How can a small protein grip an oily patch ringed by charges of both signs? That is the problem at this site on the bacterial addiction module toxin RelE, where tryptophan, leucine and isoleucine lie beside aspartates and lysines. A binder has to cover the nonpolar surface without burying charges unpaired.

Target sequence: MEFKILLGEPDVSNYWSALDKKYDAGTLAGKEKSLFKKILKASNLLATNPRSKSLSTHEIKVLSNKYGFKVFQSYLENKVPSAGRMFWAYGPDKEQITILAIEPHPDMKTKAYARVKLSKFAASKKKK

Starting minibinder, 90 residues: QISAEEAEKNKDNSELVSLRLNYEGPEEFVKELKKKAEVKYETGDGAEIYLPKKGVSVSYKKDKDGDYVISVSYKDKDGKTITRTFKLKN

Structure prediction before any mutation:
């Protein structure tokens, strides 16, 4: 089973679009290019196996309670201190996963999730 | 045979194409593919298309139910073809 990956609006969609444009133009370099590739790899793995050990997926109950739906966290890379994080949910439709926030450099001083702000689910595409 | 660096670029490009397919869906993906790719074959069953992204091949067709079957392929450093296949409802 393969999940369709949706990008939360506007923040996640805008963030990814900016990186993708730089990658296509060949102007993405250094740490920014490394981060782009980590997000790309993690997102593709999320689509095929959200429970992969490489993602270390687990529910973040405090965010689930705050937003009213189950919110999961996955890491952008394995076994690295301060690894970036993705926050996501199943849906809004069947066989979909929406990435609602990307935190490329988590603040180690505030491990709590109080500063995490989720994007909105993408608007439904018109389909006939 | 290709270098490890070239093989890694092929893999990156294949992953990017695959993610865009996942994000955009099959109709928009095929529309954009036709604009930008060199089409090798076009039949009543579908098309096999060489993508402008270096090192990545895409083929697609609709099955009898009208769903897309799309394959995204690249070659690894040993020359083995690695393929990811999507069967997506239209």
């Amino acid at each position: 089973m393969e999940f369709k990956i949706l990008l939360g609006e506007p923040d996640v969609s805008n963030y990814w679009s900016a990186l993708d444009k730089k990658y296509d133009a060949g102007t993405l370099a250094g740490k920014e290019k490394s981060l782009f590739k980590k997000i790309l790899k993690a997102s593709n793995l999320l689509a095929t196996n959200p429970r992969s050990k490489s993602l270390s997926t687990h529910e973040i109950k405090v965010l689930s309670n705050k937003y009213g739906f189950k919110v999961f966290q996955s890491y952008l890379e394995n076994k690295v201190p301060s690894a970036g994080r993705m926050f996501w949910a199943y849906g809004p439709d069947k066989e979909q996963i929406t990435i609602l926030a990307i935190e490329p450099h988590p603040d180690m001083k505030t491990k709590a999730y109080a500063r995490v702000k989720l994007s909105k689910f993408a608007a439904s595409k018109k389909k006939k | 045979q290709i270098s490890a660096e070239e093989a890694e670029k092929n893999k990156d490009n294949s992953e990017l194409v695959s993610l865009r397919l996942n994000y955009e869906g099959p109709e928009e993906f095929v529309k954009e593919l036709k604009k930008k790719a060199e089409v090798k074959y076009e039949t009543g069953d579908g098309a096999e298309i060489y993508l402008p992204k270096k090192g990545v091949s895409v083929s697609y067709k609709k099955d009898k139910d009208g769903d897309y079957v799309i394959s995204v392929s690249y070659k690894d450093k040993d020359g083995k073809t690695i393929t990811r296949t999507f069967k997506l409802k239209n």

Every binding verdict here, like every structure, is computed rather than measured.

The binder's first helix lays L16, L19 and Y23 across a patch that includes target I5, L7, W16 and L40, with salt bridges around it. Each candidate carries substitutions in the binder and is compared with the baseline, the best design so far.

Binder R84, in strand 5, forms a salt bridge with target E2, while its neighbor T85 has no lasting contact. Would R84->Y + T85->H be preferred over the baseline for engaging the target?

Prediction: No, the baseline binds far better. The candidate has no reliable bound pose. Losing the charge pair is a plausible cause, though the histidine may contribute.

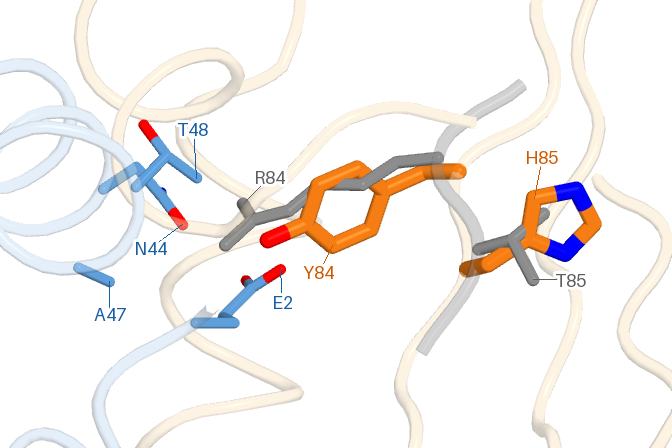
R84->Y + T85->H overlaid on the baseline pose near target E2 and N44, with old side chains gray, new ones orange and target residues blue. Throughout, dashed lines are the polar contacts of just the one model drawn; the text goes by what most predictions agree on, which may be fewer bonds.

Binder N22 rests against target K4 and hydrogen-bonds to the backbone of target I5; binder K89, in a loop, has no regular partner. Would you expect N22->Y + K89->E to loosen the binder's hold?

Prediction: Yes, it loosens greatly. No convincing complex emerges. A ring may be too bulky so near the target backbone, but the charge reversal cannot be excluded.

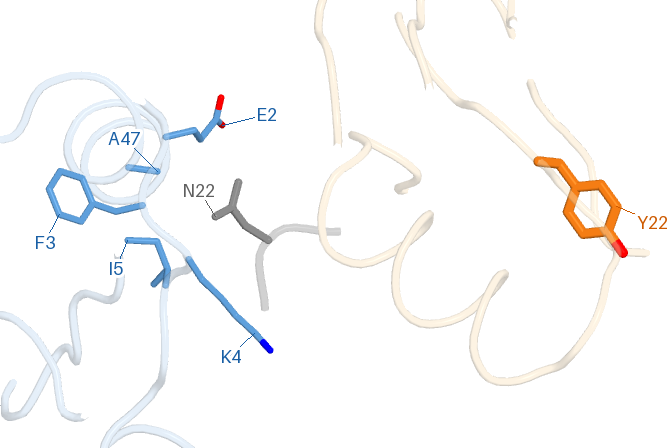
N22->Y overlaid on the baseline pose beside target F3, K4 and I5.

In the first helix, E15 touches target L40 and makes a backbone hydrogen bond to target N44, whereas binder E24 makes no stable contact. Would the binder bind better or worse after E15->K + E24->N?

Prediction: Worse. K15 still touches target L40 but loses the hydrogen bond, and N24 stays unengaged. A positive side chain may be unwelcome near target K41.

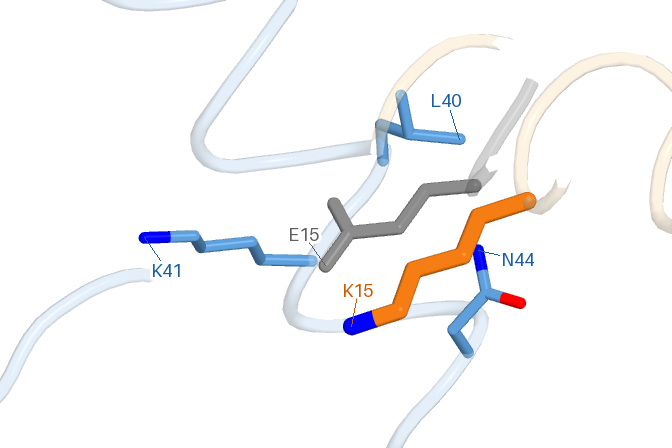
E15->K with target L40, K41 and N44.

Binder E8, early in that helix, grazes target K37, and binder loop residue K53 pairs with target D24. Give a verdict on E8->Y + K53->R: tighter, looser, or the same binding?

Prediction: Much looser. The binder can no longer be placed with confidence. Since arginine keeps the charge and E8 was marginal, the contacts do not explain this.

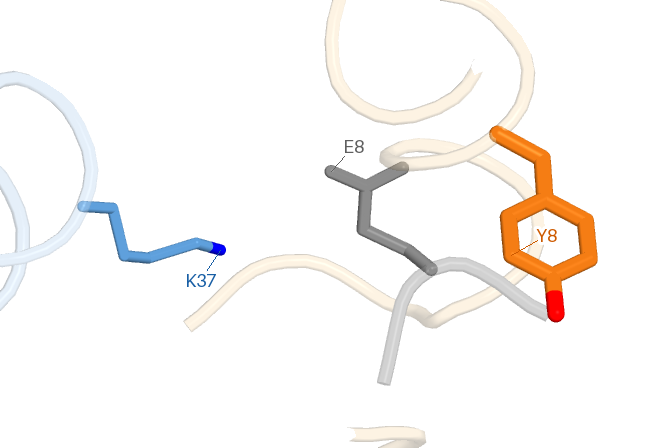
E8->Y overlaid on the baseline pose near target K37.

Binder L19 sits at the center of the patch, against target I5, W16, L40 and S43; binder F86, in strand 5, has no consistent contact. Does L19->N + F86->N bind less or more avidly than the baseline?

Prediction: Far less avidly. There is no trustworthy pose. A polar amide probably suits this oily surface poorly, and removing the phenylalanine could also disturb the binder's own packing.

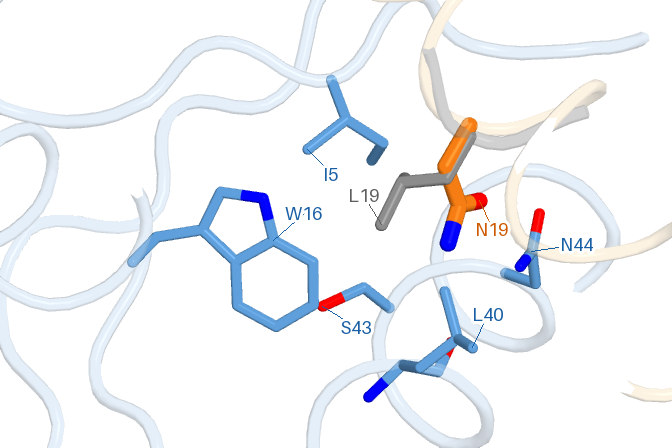
L19->N overlaid on the baseline pose among target I5, W16, L40 and S43.

Next along the helix, binder R20 forms salt bridges with target D20 and D24, while binder F86 again has no regular partner. In what direction, if any, would R20->N + F86->N move binding?

Prediction: Sharply downward. The bound arrangement becomes uncertain. Short, neutral asparagine cannot replace those salt bridges, although F86->N, shared with the previous candidate, could be behind both results.

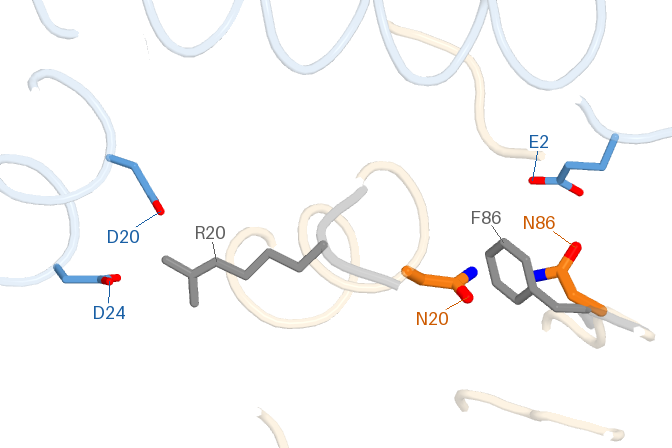
R20->N + F86->N overlaid on the baseline pose with target E2, D20 and D24.

Together, binder L19 and R20 span the patch around target W16 and the adjoining aspartates. Would L19->F + R20->E be preferred over the baseline?

Prediction: No, the baseline is far stronger. This candidate finds no dependable position. Glutamate likely repels the aspartates, and phenylalanine may crowd the space that leucine fills; either could be responsible.

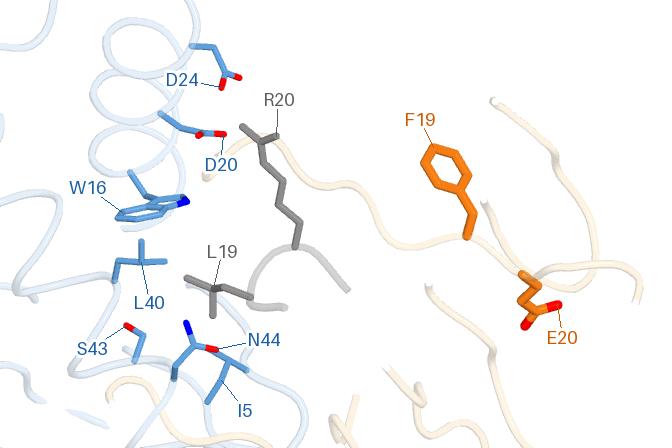
L19->F + R20->E overlaid on the baseline pose near target W16, D20, D24 and L40.

Return to binder N22, which meets target K4 and the backbone of I5, and to the unengaged binder F86. Would you expect N22->E + F86->K to loosen the hold?

Prediction: Yes, severely. The pose is too uncertain to assign contacts. A carboxylate may sit badly near target E2 and backbone carbonyls, or lysine may unsettle the binder's strand.

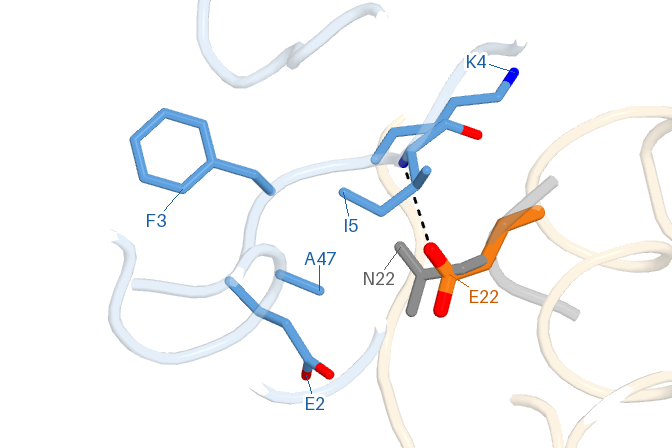
N22->E with target E2, F3, K4 and I5.

Binder D12, in the first helix, forms a salt bridge with target K37; the binder's terminal N90 has no lasting contact. Would binding be better or worse after D12->S + N90->D?

Prediction: Much worse. No clear binding mode remains. The simplest reading is that target K37 needs an acidic partner, though the change at the terminus is not tested separately.

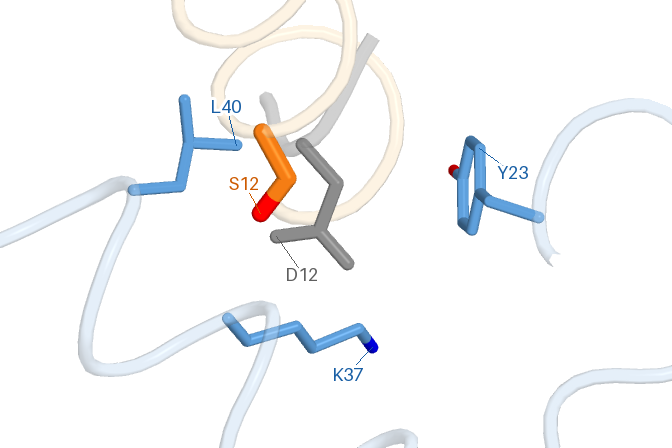
D12->S with target Y23, K37 and L40.

Binder L19 nestles against target I5, W16 and L40, and binder R84 pairs with target E2. What is your verdict on L19->Y + R84->W: tighter, looser, or the same?

Prediction: Far looser. With no credible pose for this candidate, the starting design remains the baseline. Tyrosine may overfill the central patch, while tryptophan gives up a charge pair.

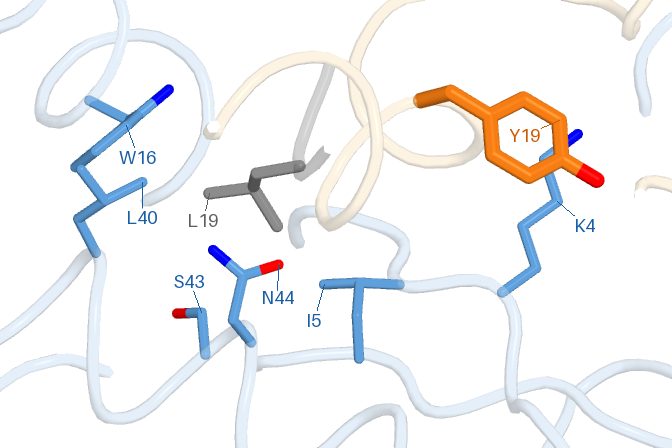
L19->Y overlaid on the baseline pose among target I5, W16, L40 and S43.

Binder Y23, late in the first helix, leans on target L7; binder K54, in a loop, has no stable partner. Can you tell whether Y23->M + K54->R binds less or more avidly than the baseline?

Prediction: Far more avidly, and both substitutions are carried forward. M23 reaches target I5 and W16 as well as L7, R54 forms a salt bridge with target D24, and binder N13 now touches target Y23. Flexible methionine may follow the patch more closely than a rigid ring, and arginine may reach the acid more readily than lysine. Neither can be credited alone.

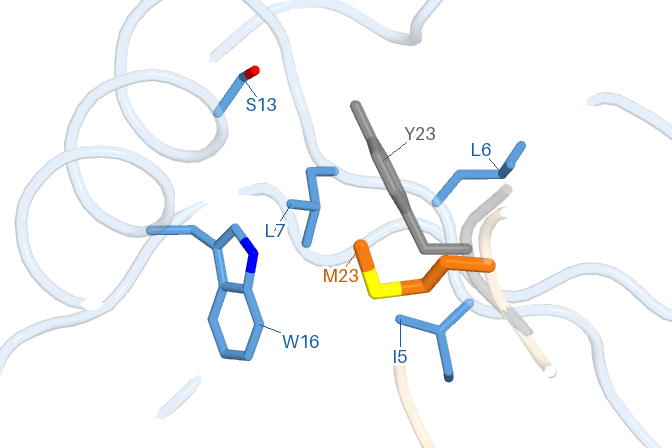
Y23->M with target I5, L7 and W16.

In this baseline, binder E15 touches target L40 and hydrogen-bonds to target N44. Binder N22 touches target M1 and bonds to the backbone of target F3 and I5. In what direction, if any, would E15->D + N22->L move binding?

Prediction: No direction; it stays about level, and the baseline is kept. D15 retains the contact with target L40 and the backbone bond to N44, but drops the other bond to N44. L22 lies against target E2 and A47, with a bond from its own backbone to that of target I5. New packing may offset the lost polar contacts.

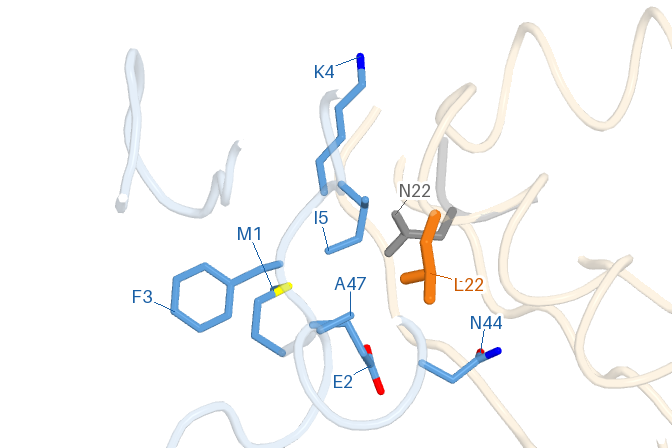
N22->L with target E2, I5 and A47.

Binder R20 still bridges target D20 and D24, and binder N90 remains unengaged. Would R20->L + N90->F be preferred over the baseline?

Prediction: No, the baseline binds far better. The candidate lacks a reliable pose. Every replacement tried for R20 removes its positive charge and accompanies a large drop, which suggests that the charge matters, though each comes with a second substitution.

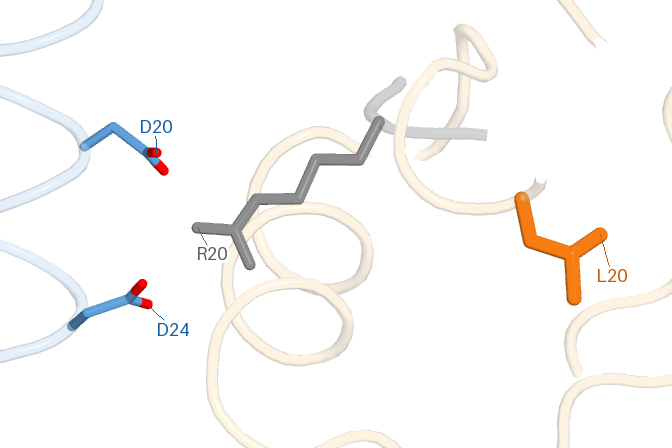
R20->L overlaid on the baseline pose beside target D20 and D24.

Binder M23 covers target I5, L7 and W16, while binder R54 pairs with target D24. Would you expect M23->F + R54->K to loosen the hold?

Prediction: Yes, by a wide margin. F23 touches the same target residues, but K54 makes no steady contact. Binder N13 also slips off target Y23, and binder L16 off target W16. The missing salt bridge may be the cause, or the stiff ring may displace the helix: touching the same neighbors does not guarantee the same fit.

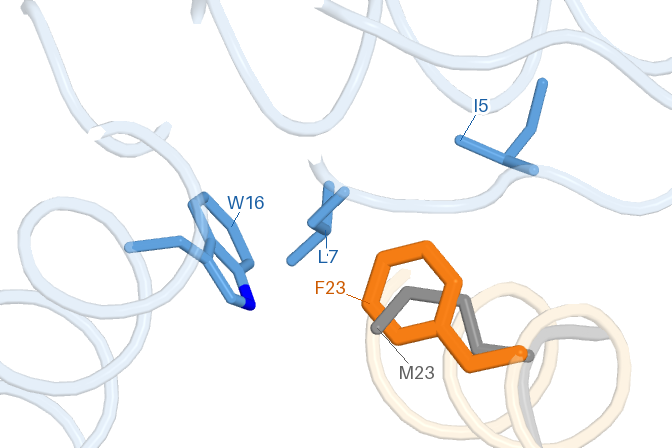
M23->F with target I5, L7 and W16.

Binder E8 and D12 both form salt bridges with target K37 in the current baseline, and D12 also rests against it. Would the binder bind better or worse after E8->Y + D12->P?

Prediction: Far worse. No well-defined complex appears. Target K37 is deprived of these acidic partners, and proline, which lacks a backbone amide hydrogen, may distort the binding helix.

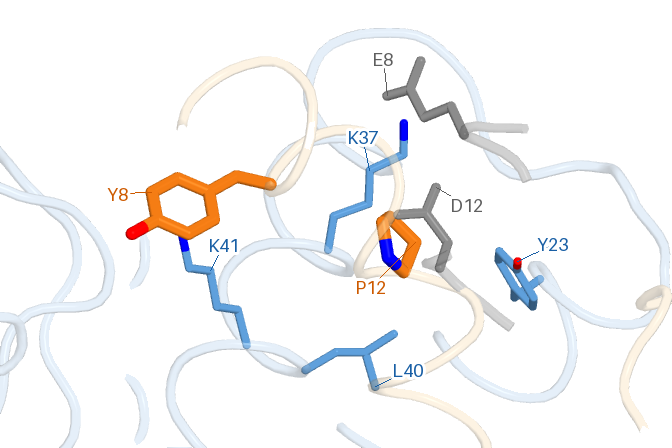
E8->Y + D12->P overlaid on the baseline pose near target Y23, K37 and K41.

Neither binder L33, in the second helix, nor binder T85, in strand 5, stays in contact with the target. Give a verdict on L33->H + T85->E: tighter, looser, or the same?

Prediction: Tighter, and both substitutions are kept. Neither new side chain engages the target steadily. Elsewhere, binder N22 settles against target K4, and binder D67 and K87 against target M1, while binder E8 loses its salt bridge and binder N13 its packing against target Y23. A small shift in the binder's seating may be involved, but direct contacts do not explain the gain.

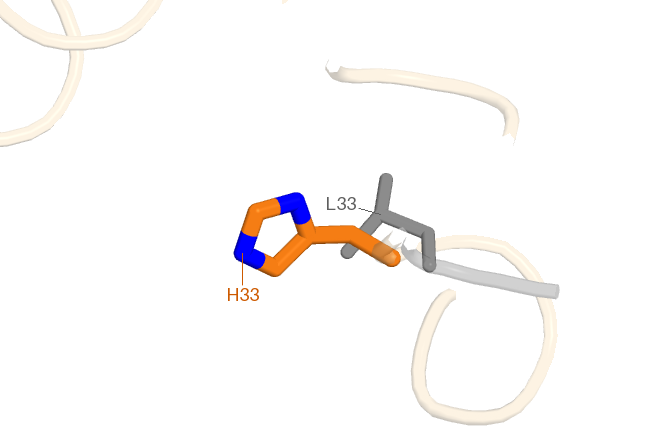
L33->H, with no target residue near enough to be drawn.

The best design overall carries Y23->M + L33->H + K54->R + T85->E. It is predicted to bind far better than the start, with a confidently modelled interface.

Final sequence: QISAEEAEKNKDNSELVSLRLNMEGPEEFVKEHKKKAEVKYETGDGAEIYLPKRGVSVSYKKDKDGDYVISVSYKDKDGKTITREFKLKN

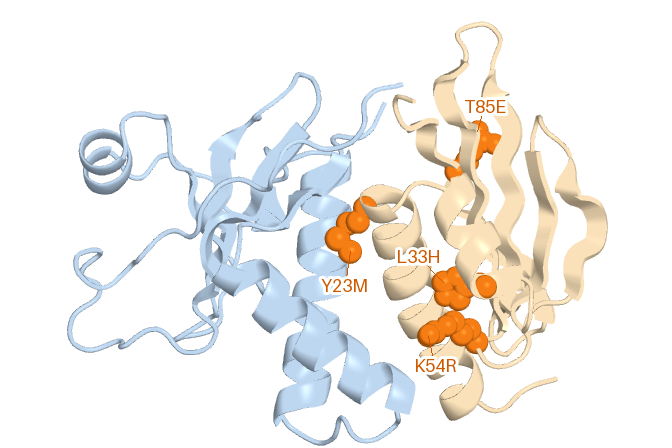
The whole final complex, with the target pale blue, the binder pale orange and side chains that differ from the start as orange spheres.

What, then, does this target want? The predictions favor a helix with a nonpolar, non-aromatic center: binder L16 against target W16, Y23, F36 and L40; binder L19 against target I5, W16, L40 and S43; and binder M23 against target I5, L7 and W16. Around it they favor complementary charges, with binder D12 facing target K37, binder R20 facing target D20 and D24, and binder R54 joining it at D24.

Binder E15 and N22 add hydrogen bonds to target N44 and the target's opening residues, though aspartate and leucine, introduced together, are predicted to serve about equally. Binder D67 and residues 86 to 89 cover target M1, E2 and K4.

Because substitutions come in pairs, the warnings are inferences. The predictions argue against polar or aromatic side chains at binder position 19, a ring at 23, tyrosine or glutamate at 22, lysine at 15, polar replacements for F86, and removing the charge at 12, 20 or possibly 84.